Minibinder variants against a bacterial PqqD family protein

The target was a bacterial protein of the PqqD family, possibly a single domain of it, and the binder was a 94-residue minibinder.

Target sequence: MTTGTKIYEGGRGLGGAQVTVDGQPLDPRFDVRTFSPMGFEWTYEGDAPRQLALALLCDHLGDPARALALTEDFMRRVVAELDNAWMLTSEEIEAALPR

Starting binder: GILKIDERIKIVEELIKKYAGDFKVLEIKKNLDEEIENQSALAYYEIGKYKVVVEFEPGNKIEVNVIIDHKKAKKIKEILKKVKEEYEKRVKEN

The two are predicted to dock like this:
């Protein structure tokens, strides 16, 4: 229960790419849209990065339709520019959205 | 035309061998859709000290990237650029 700041983290461990929200696995939200059935990637533009963008936006916004509409832009401006190990706060995600 | 996913992977691996020499296949995750044009994959390679991802997207498109330490990966990025460019040429000729 976090009505304030959430912490999203991504990294590459022994099990491959891993993404968490407040320490728990981030839901890829294939129920909303499957861009990449193979899961998440980042640091470039592509379908796996689109899946990560969608998942982050769905969790942050709680509105799948709005999340889907914002996915491409967020993928290009945020996900593609991430480092291999990264951390985003809910405030950073909000600040990256169009006003 | 659109190539089967295994043919696309073979082309990329041949090009990696050509421009980078020996490499290891770390993992290949495939989506084996019944429609060839919808087939896709994420392939991970080890080339020297670098881990590389090749995303095989529907319709013969690929994306290539170095997973580890983008700033220090100039040579491998140049190789991957050549691989992508030649792959695009070969798939257009088919």
């Amino acid at each position: 229960m976090t009505t304030g700041t959430k912490i999203y983290e991504g990294g590459r461990g022994l099990g491959g790419a891993q993404v968490t929200v407040d320490g728990q696995p981030l839901d890829p939200r294939f129920d909303v849209r499957t861009f990449s059935p193979m899961g998440f990637e980042w640091t470039y533009e592509g379908d796996a990065p689109r899946q990560l963008a969608l998942a982050l936006l769905c969790d942050h916004l709680g509105d799948p339709a709005r999340a889907l509409a914002l996915t491409e832009d967020f993928m290009r401006r945020v996900v593609a520019e991430l480092d291999n190990a990264w951390m985003l706060t809910s405030e950073e995600i909000e600040a990256a959205l169009p006003r | 035309g659109i190539l089967k996913i295994d043919e696309r992977i073979k082309i990329v691996e041949e090009l990696i061998k050509k421009y980078a020499g020996d490499f290891k296949v770390l993992e290949i995750k495939k989506n084996l859709d019944e429609e060839i044009e919808n087939q896709s994959a994420l392939a991970y390679y080890e080339i020297g000290k670098y881990k590389v991802v090749v995303e095989f997207e529907p319709g013969n498109k690929i994306e290539v990237n170095v997973i580890i330490d983008h700033k220090k990966a100039k040579k491998i990025k140049e190789i991957l650029k050549k691989v992508k460019e030649e792959y695009e040429k070969r798939v257009k000729e088919n």

The site on the target centred on a loop running from Ser36 to Gly46 and the start of the following helix, Asp47 to Arg50, with Arg12 and Asn84 nearby. The binder faced it mainly with a four-stranded sheet. All structures and binding outcomes here came from computation, and none was measured. Each variant was built on the current lead, initially the starting binder, and compared with it. Edits always refer to binder positions.

1. With L42A/D69N engineered into the binder, the target was predicted to find it a looser partner. Binder Leu42, on the second strand, had rested against target Met38, while Asp69, in a loop, only grazed target Asn84. The variant could not be placed reliably on the target. Shortening the leucine may have removed useful nonpolar contact, but the pair did not separate the two effects. Neither edit was kept.

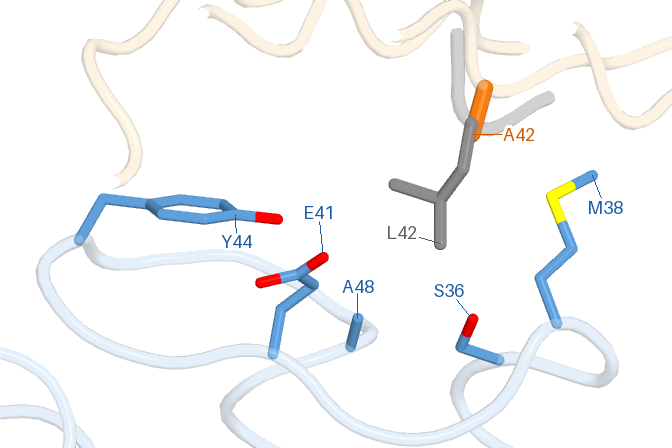
L42A near target Met38, Glu41 and Ala48, with the old side chain in gray, the new one in orange and target residues in blue. Only one of the repeated predictions is pictured each time, with dashes for its possible hydrogen bonds; some don't hold up in repeat predictions, and the text doesn't count them.

2. A41G/K51F was predicted to render the binder less potent at binding than the current lead. Binder Ala41 had only brushed target Met38, and Lys51, on the third strand, had no lasting contact. No dependable complex emerged, which such marginal contacts did not explain, although glycine can destabilise a strand. Both edits were dropped.

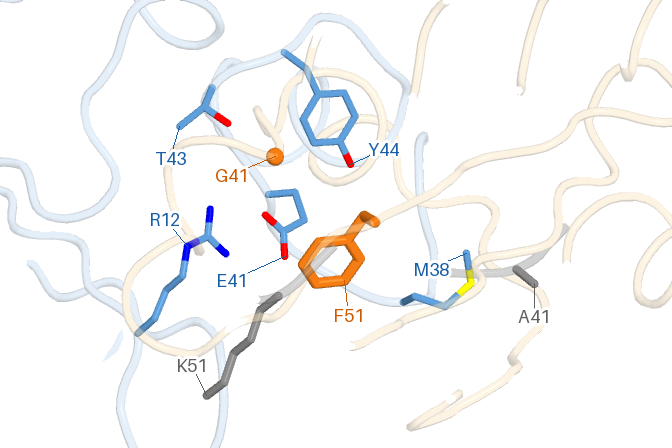
A41G/K51F laid onto the earlier design's pose, with target Arg12, Met38, Glu41, Thr43 and Tyr44.

3. Adding S40A made the computed binding tighter. Position 40, on the second strand, lay at the fringe of target Met38 both before and after, but binder Leu42 now also packed against target Glu41 and Ala48. Removing a hydroxyl beside the methionine may have let the strand settle more snugly. This variant became the current lead.

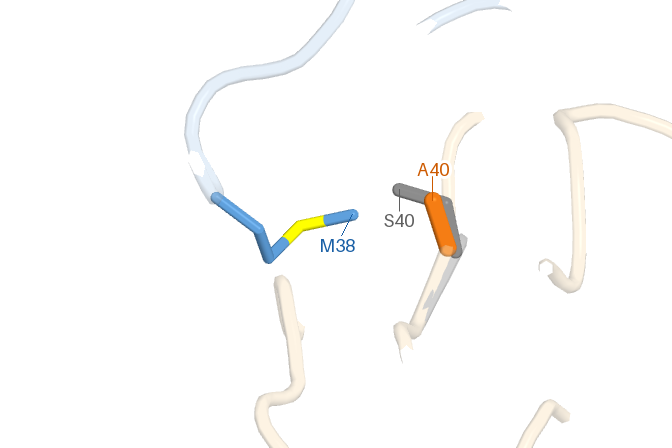
S40A beside target Met38.

4. Owing to I68T, the modelled complex strengthened. In the loop after the fourth strand, binder Ile68 had skimmed target Arg12 and Asn84, and threonine skimmed only Asn84. Elsewhere, binder Ala40 came to pack against target Met38. A smaller, more polar residue plausibly suited this polar edge, though its own contacts explained little. I68T was carried forward with S40A.

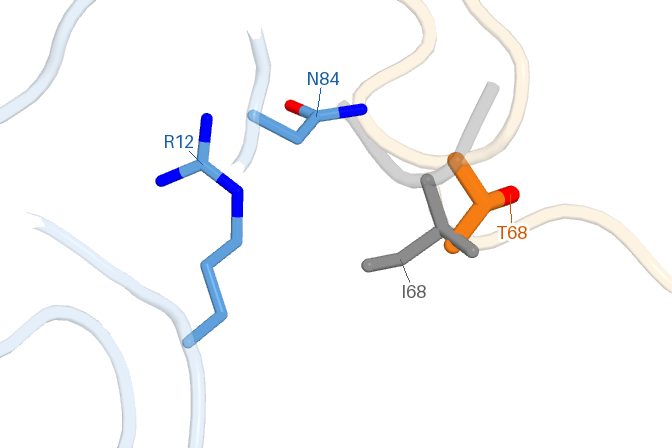
I68T near target Arg12 and Asn84.

5. In comparison to the current lead, the binder carrying E57K/K71I showed a large loss of predicted affinity. Binder Glu57, in a loop, had lain against target Asp47 and hydrogen-bonded to its backbone despite their shared charge. Lysine lost that hold and sat near the likewise positive target Arg50. On the binder's second helix, Ile71 made no stable contact where Lys71 had formed a salt bridge with target Asp83. Either loss could have mattered, and the pair was discarded.

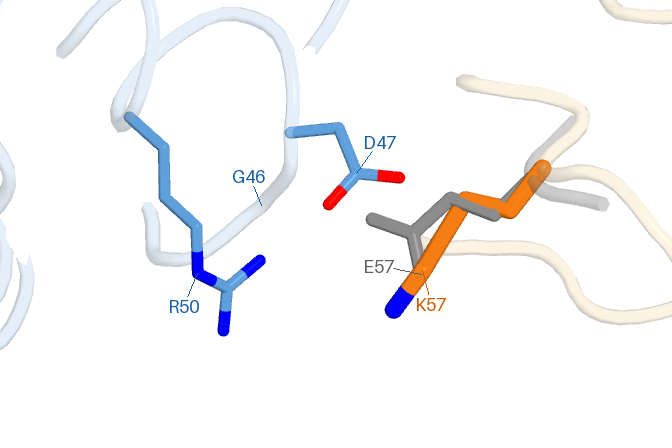
E57K with target Gly46, Asp47 and Arg50.

6. Benchmarked against the current lead, the A40L/Y44I variant ranked far lower for predicted binding. Binder Ala40 had packed against target Met38, and binder Tyr44, also on the second strand, had both leaned on and hydrogen-bonded to target Glu41. The variant had no trustworthy binding mode. Isoleucine could not supply that hydrogen bond, and leucine may have crowded the methionine. The lead stood.

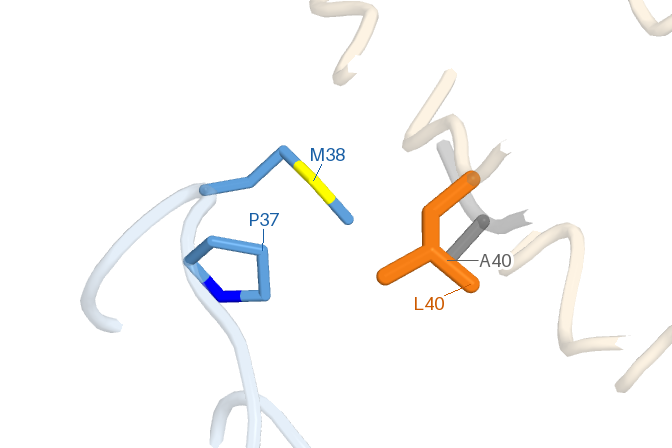
A40L next to target Pro37 and Met38.

7. Once E55S/I67L was introduced, the target was expected to hold the binder more loosely. From the third strand, binder Glu55 had hydrogen-bonded to target Tyr44 and to the backbone of target Asp47 and Ala48, packing against them as well. Serine retained only the packing on that tyrosine. Leu67, in the binder's loop, preserved isoleucine's contact with target Arg12 and its backbone hydrogen bond to target Asn84. This pointed to the short serine as the likelier cause, and neither edit was retained.

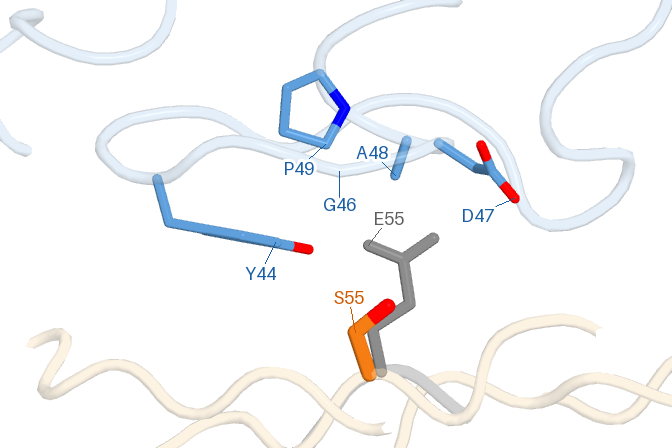
E55S with target Tyr44, Asp47 and Ala48.

8. L42A alone rendered the binder far less potent in the prediction. In the current lead, binder Leu42 touched target Met38, Glu41 and Ala48, and with alanine no convincing complex was found. A methyl group was probably too small to fill the space among them. Leucine stayed.

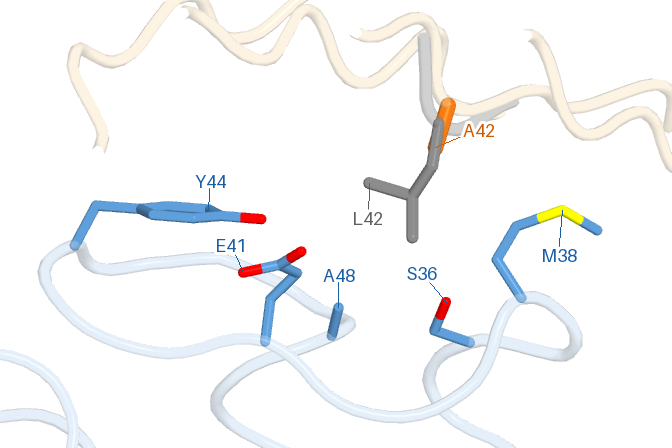
L42A among target Ser36, Met38, Glu41, Tyr44 and Ala48.

9. Adding E55Q made predicted binding much weaker. Glutamine matched the reach of binder Glu55 and removed its like-charge pairing with target Asp47, yet the variant could not be positioned with any certainty. Backbone NH groups at the start of a helix, where target Asp47 and Ala48 sat, favour a negative partner, so the carboxylate was probably worth more than the repulsion cost. The edit was rejected.

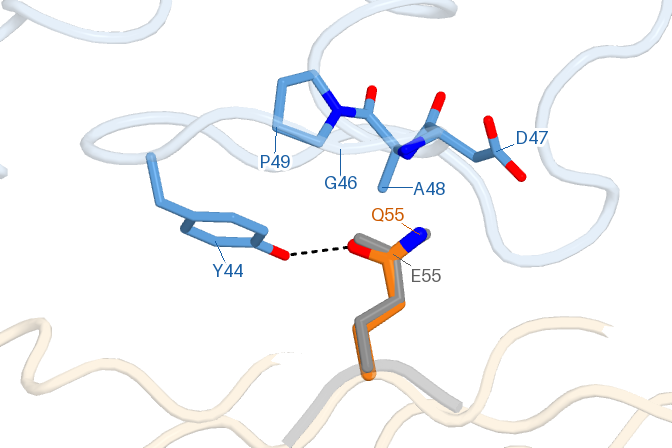
E55Q facing target Tyr44 and the stretch from Gly46 to Pro49.

10. With A40I/Y44P, the computed complex weakened sharply. The edits replaced binder Ala40, against target Met38, and binder Tyr44, against target Glu41, and left no reliable arrangement of the two proteins. Proline lacked the tyrosine's hydroxyl and may also have distorted the strand, so the effect of a larger residue at 40 remained unknown. Both were set aside.

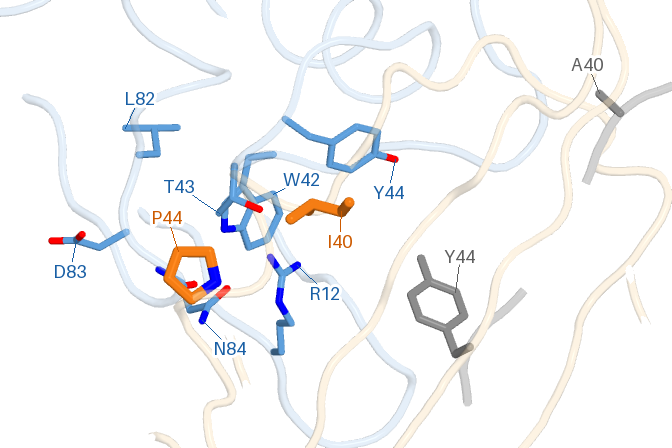
A40I/Y44P overlaid on the earlier design's pose, with target Arg12, Trp42, Thr43, Tyr44 and Asn84.

11. Compared with the current lead, the binder carrying K29A/Y44F showed a steep fall in predicted affinity. On the first strand, binder Lys29 had lain along target Met38, which alanine scarcely reached. Phe44 still packed against target Glu41 but could not hydrogen-bond to it. Binder Glu55 gained contact with target Gly46, while binder Leu42 left target Ala48 and binder Asn65 lost its hydrogen bonding to target Thr43. The missing hydroxyl and the shortened lysine may both have loosened the fit. The lead was unchanged.

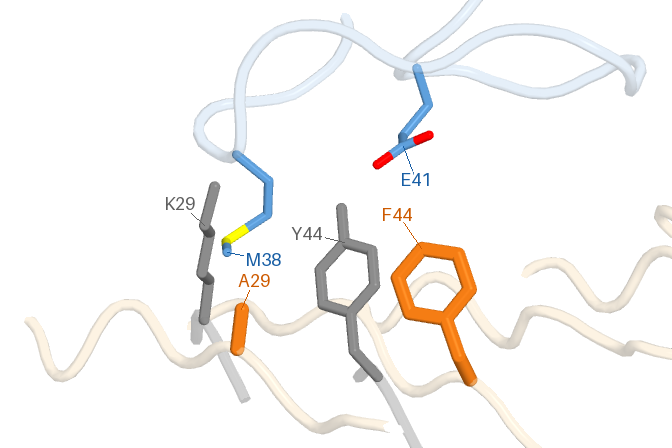
K29A/Y44F with target Met38 and Glu41.

12. Against the current lead, the E55L variant ranked far lower for computed binding. Leucine gave up the hydrogen bonding of binder Glu55 and instead met target Met38 as the binder shifted. Binder Lys61 and Glu63 found new polar contacts with target Asp47, but binder Lys29, Asn31 and Leu42 came away from target Met38, Pro37 and Glu41, respectively. The glutamate therefore seemed to help fix the binder's orientation, and it was kept.

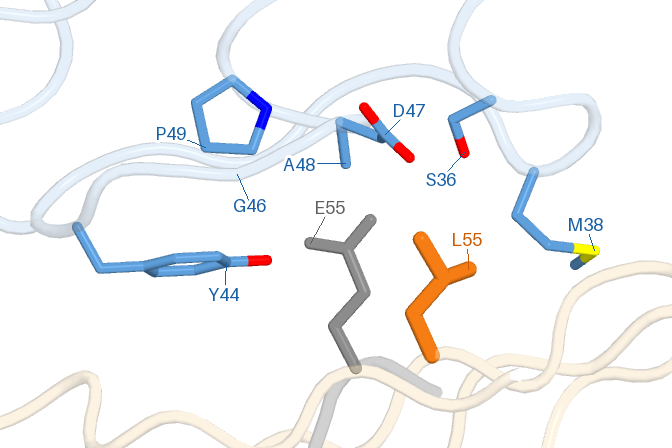
E55L with target Met38, Tyr44, Asp47 and Ala48.

13. With T68A/H70K built in, the target was predicted to find the binder a tighter partner. On the binder's second helix, Lys70 kept the histidine's packing against target Thr43 and added a salt bridge to target Glu81, while Ala68 only grazed target Asp83 and Asn84. Binder Asn65 traded its hydrogen bonding to Thr43 for packing, and binder Ile67 lost its backbone bond to Asn84. A positive charge near this acidic patch may have outweighed those losses, though neither edit was tested alone. Both entered the current lead.

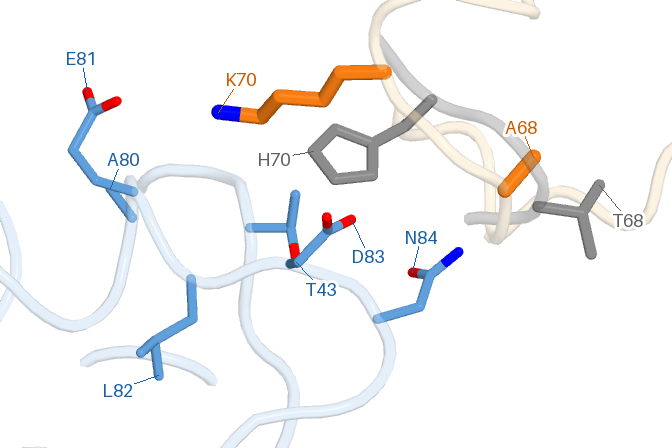
T68A/H70K with target Thr43, Glu81, Asp83 and Asn84.

14. I67Y/A68T was predicted to render the binder more potent than the current lead. Binder Tyr67 packed against target Arg12, as isoleucine had, and the restored Thr68 lightly touched target Asn84. Binder Val53 made contact with target Tyr44, Asn65 went back from packing on target Thr43 to hydrogen-bonding with it, and Lys70 bonded to that threonine's backbone. An aromatic ring can lie favourably against arginine, which may have helped seat this edge, but the credit belonged to the pair. Both edits were carried forward.

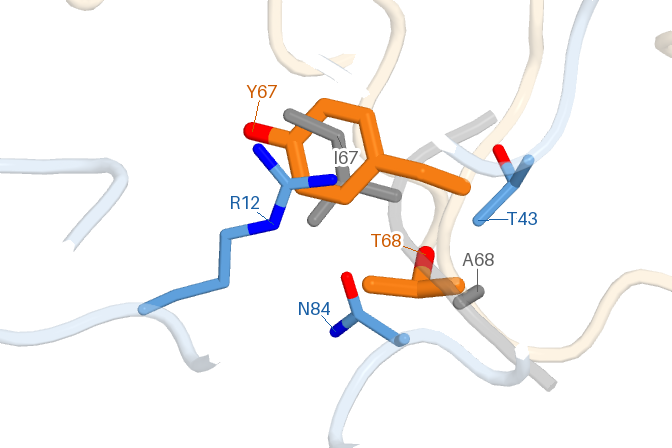
I67Y/A68T near target Arg12, Thr43 and Asn84.

15. Adding L42F made the expected binding much weaker. Phenylalanine reached the same target residues as binder Leu42, namely Met38, Glu41 and Ala48, but binder Lys29 lost target Met38 and binder Val53 lost target Tyr44. The larger ring may have propped the surfaces apart. Together with L42A, this suggested a space closely sized to leucine, which was retained.

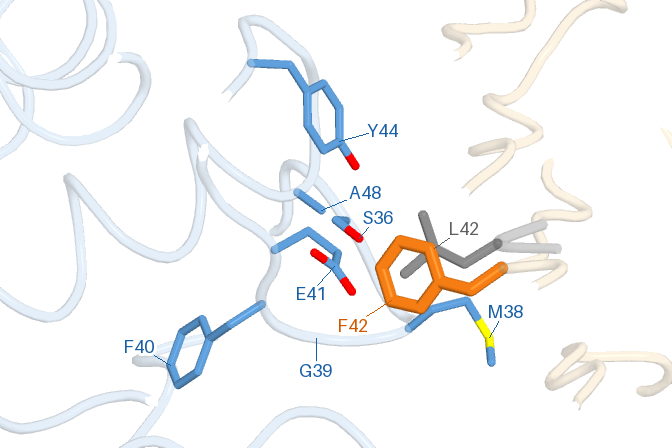
L42F among target Met38, Glu41, Tyr44 and Ala48.

16. Owing to V53A/E57D, the predicted complex weakened greatly. On the third strand, Ala53 no longer reached target Tyr44 as valine had. Binder Asp57 stayed near the negative charge of target Asp47 but lacked the glutamate's packing and backbone hydrogen bond. Binder Leu42 and Glu55 both lost contact with target Ala48, although Glu55 picked up target Gly46. Both replacements were probably too short, and neither was adopted.

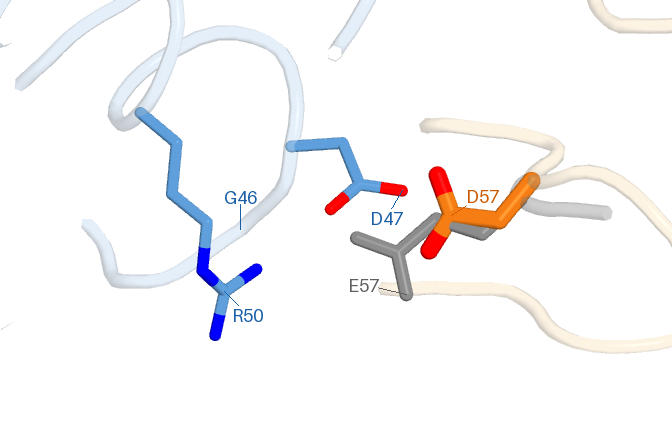
E57D beside target Gly46, Asp47 and Arg50.

17. Relative to the current lead, the binder carrying N65D showed a loss of predicted affinity. On the fourth strand, aspartate hydrogen-bonded to target Thr43 and packed against target Tyr44 just as asparagine had, so the contacts did not account for the result. An extra negative charge may have been unwelcome against an already acidic loop. Asparagine stayed.

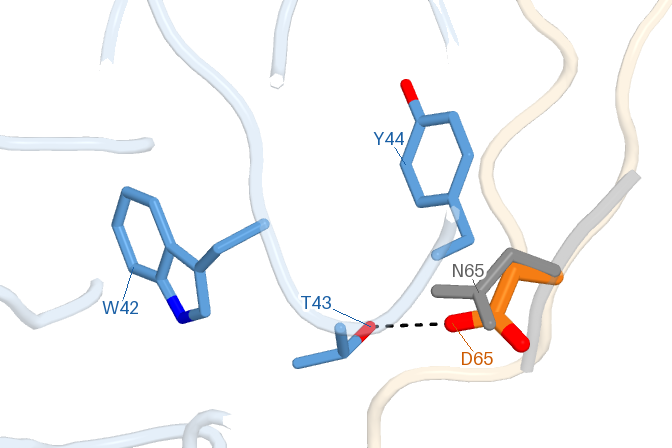
N65D with target Trp42, Thr43 and Tyr44.

18. Benchmarked against the current lead, N65L/K70Y ranked far lower for modelled binding. Binder Leu65 packed against target Thr43 and Tyr44 but could not replace the asparagine's hydrogen bond. Tyr70 bonded to target Asp83, abandoning the lysine's hold on Thr43, and binder Val53 parted from target Tyr44. Leaving Thr43 without these polar partners was a plausible cause. The pair was not kept.

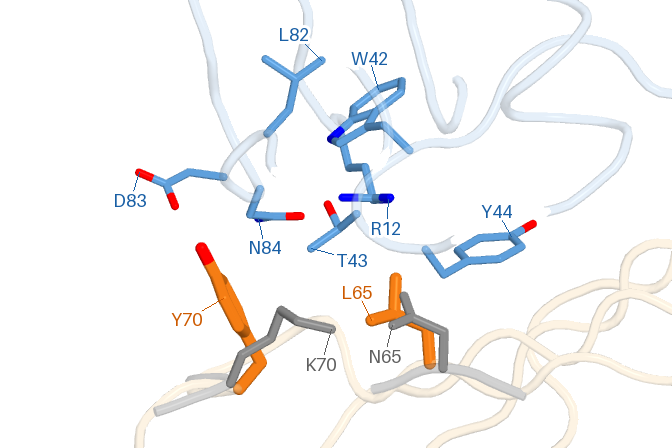
N65L/K70Y with target Thr43, Tyr44, Asp83 and Asn84.

19. When L42W/E63A was engineered in, the target was predicted to find the binder a much looser partner. Binder Leu42 had fitted against target Met38, Glu41 and Ala48, and Glu63, on the fourth strand, had packed against target Tyr44. No credible complex was obtained. Tryptophan was probably too bulky, consistent with L42F, though trimming Glu63 may have contributed. Both edits were dropped.

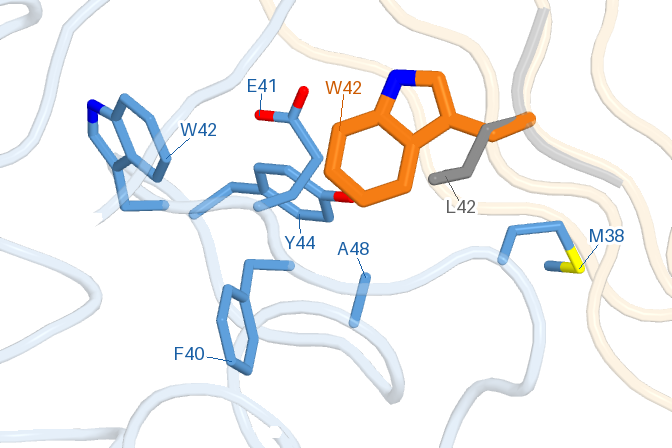
L42W, with the variant laid onto the earlier design's pose, near target Met38, Glu41, Tyr44 and Ala48.

The best design overall was variant 14, which differed from the start by S40A/I67Y/I68T/H70K. It ranked far above the starting binder for predicted binding, and its interface was modelled with confidence.

Final binder: GILKIDERIKIVEELIKKYAGDFKVLEIKKNLDEEIENQAALAYYEIGKYKVVVEFEPGNKIEVNVYTDKKKAKKIKEILKKVKEEYEKRVKEN

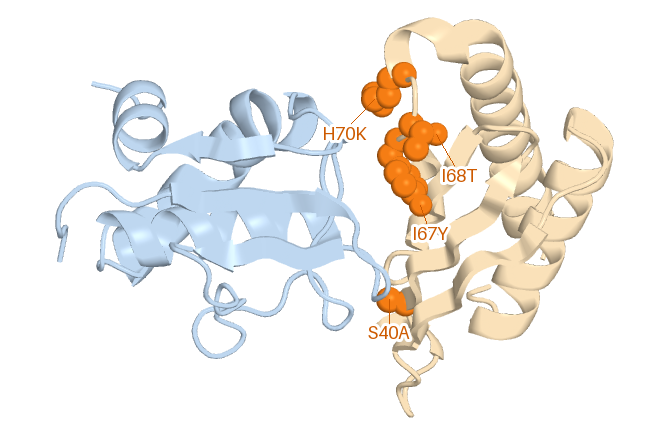
The whole final complex, with the target in pale blue, the binder in pale orange and the side chains that differ from the start as orange spheres.

The predictions favoured a binder that fitted closely around the target's loop and offered polar partners to the start of the next helix. The clearest preferences, supported by single edits, were a mid-sized nonpolar leucine at binder position 42, against target Met38, Glu41 and Ala48, and glutamate at 55, bonding to target Tyr44 and the backbone of Asp47 and Ala48. Single edits also favoured alanine over serine at 40, threonine over isoleucine at 68, and neutral asparagine over aspartate at 65, beside target Thr43.

Paired edits gave less certain support to other binder residues: Tyr44 with its hydroxyl for target Glu41, the long Glu57 for the backbone of target Asp47, Lys29 along target Met38, Val53 and Glu63 against target Tyr44, Tyr67 against target Arg12, and Lys70 at target Thr43. The predictions argued against shrinking or enlarging binder Leu42, removing the hydrogen-bonding groups at 44 and 65, or replacing the binder's glutamates at 55 and 57 merely because they lay near an aspartate.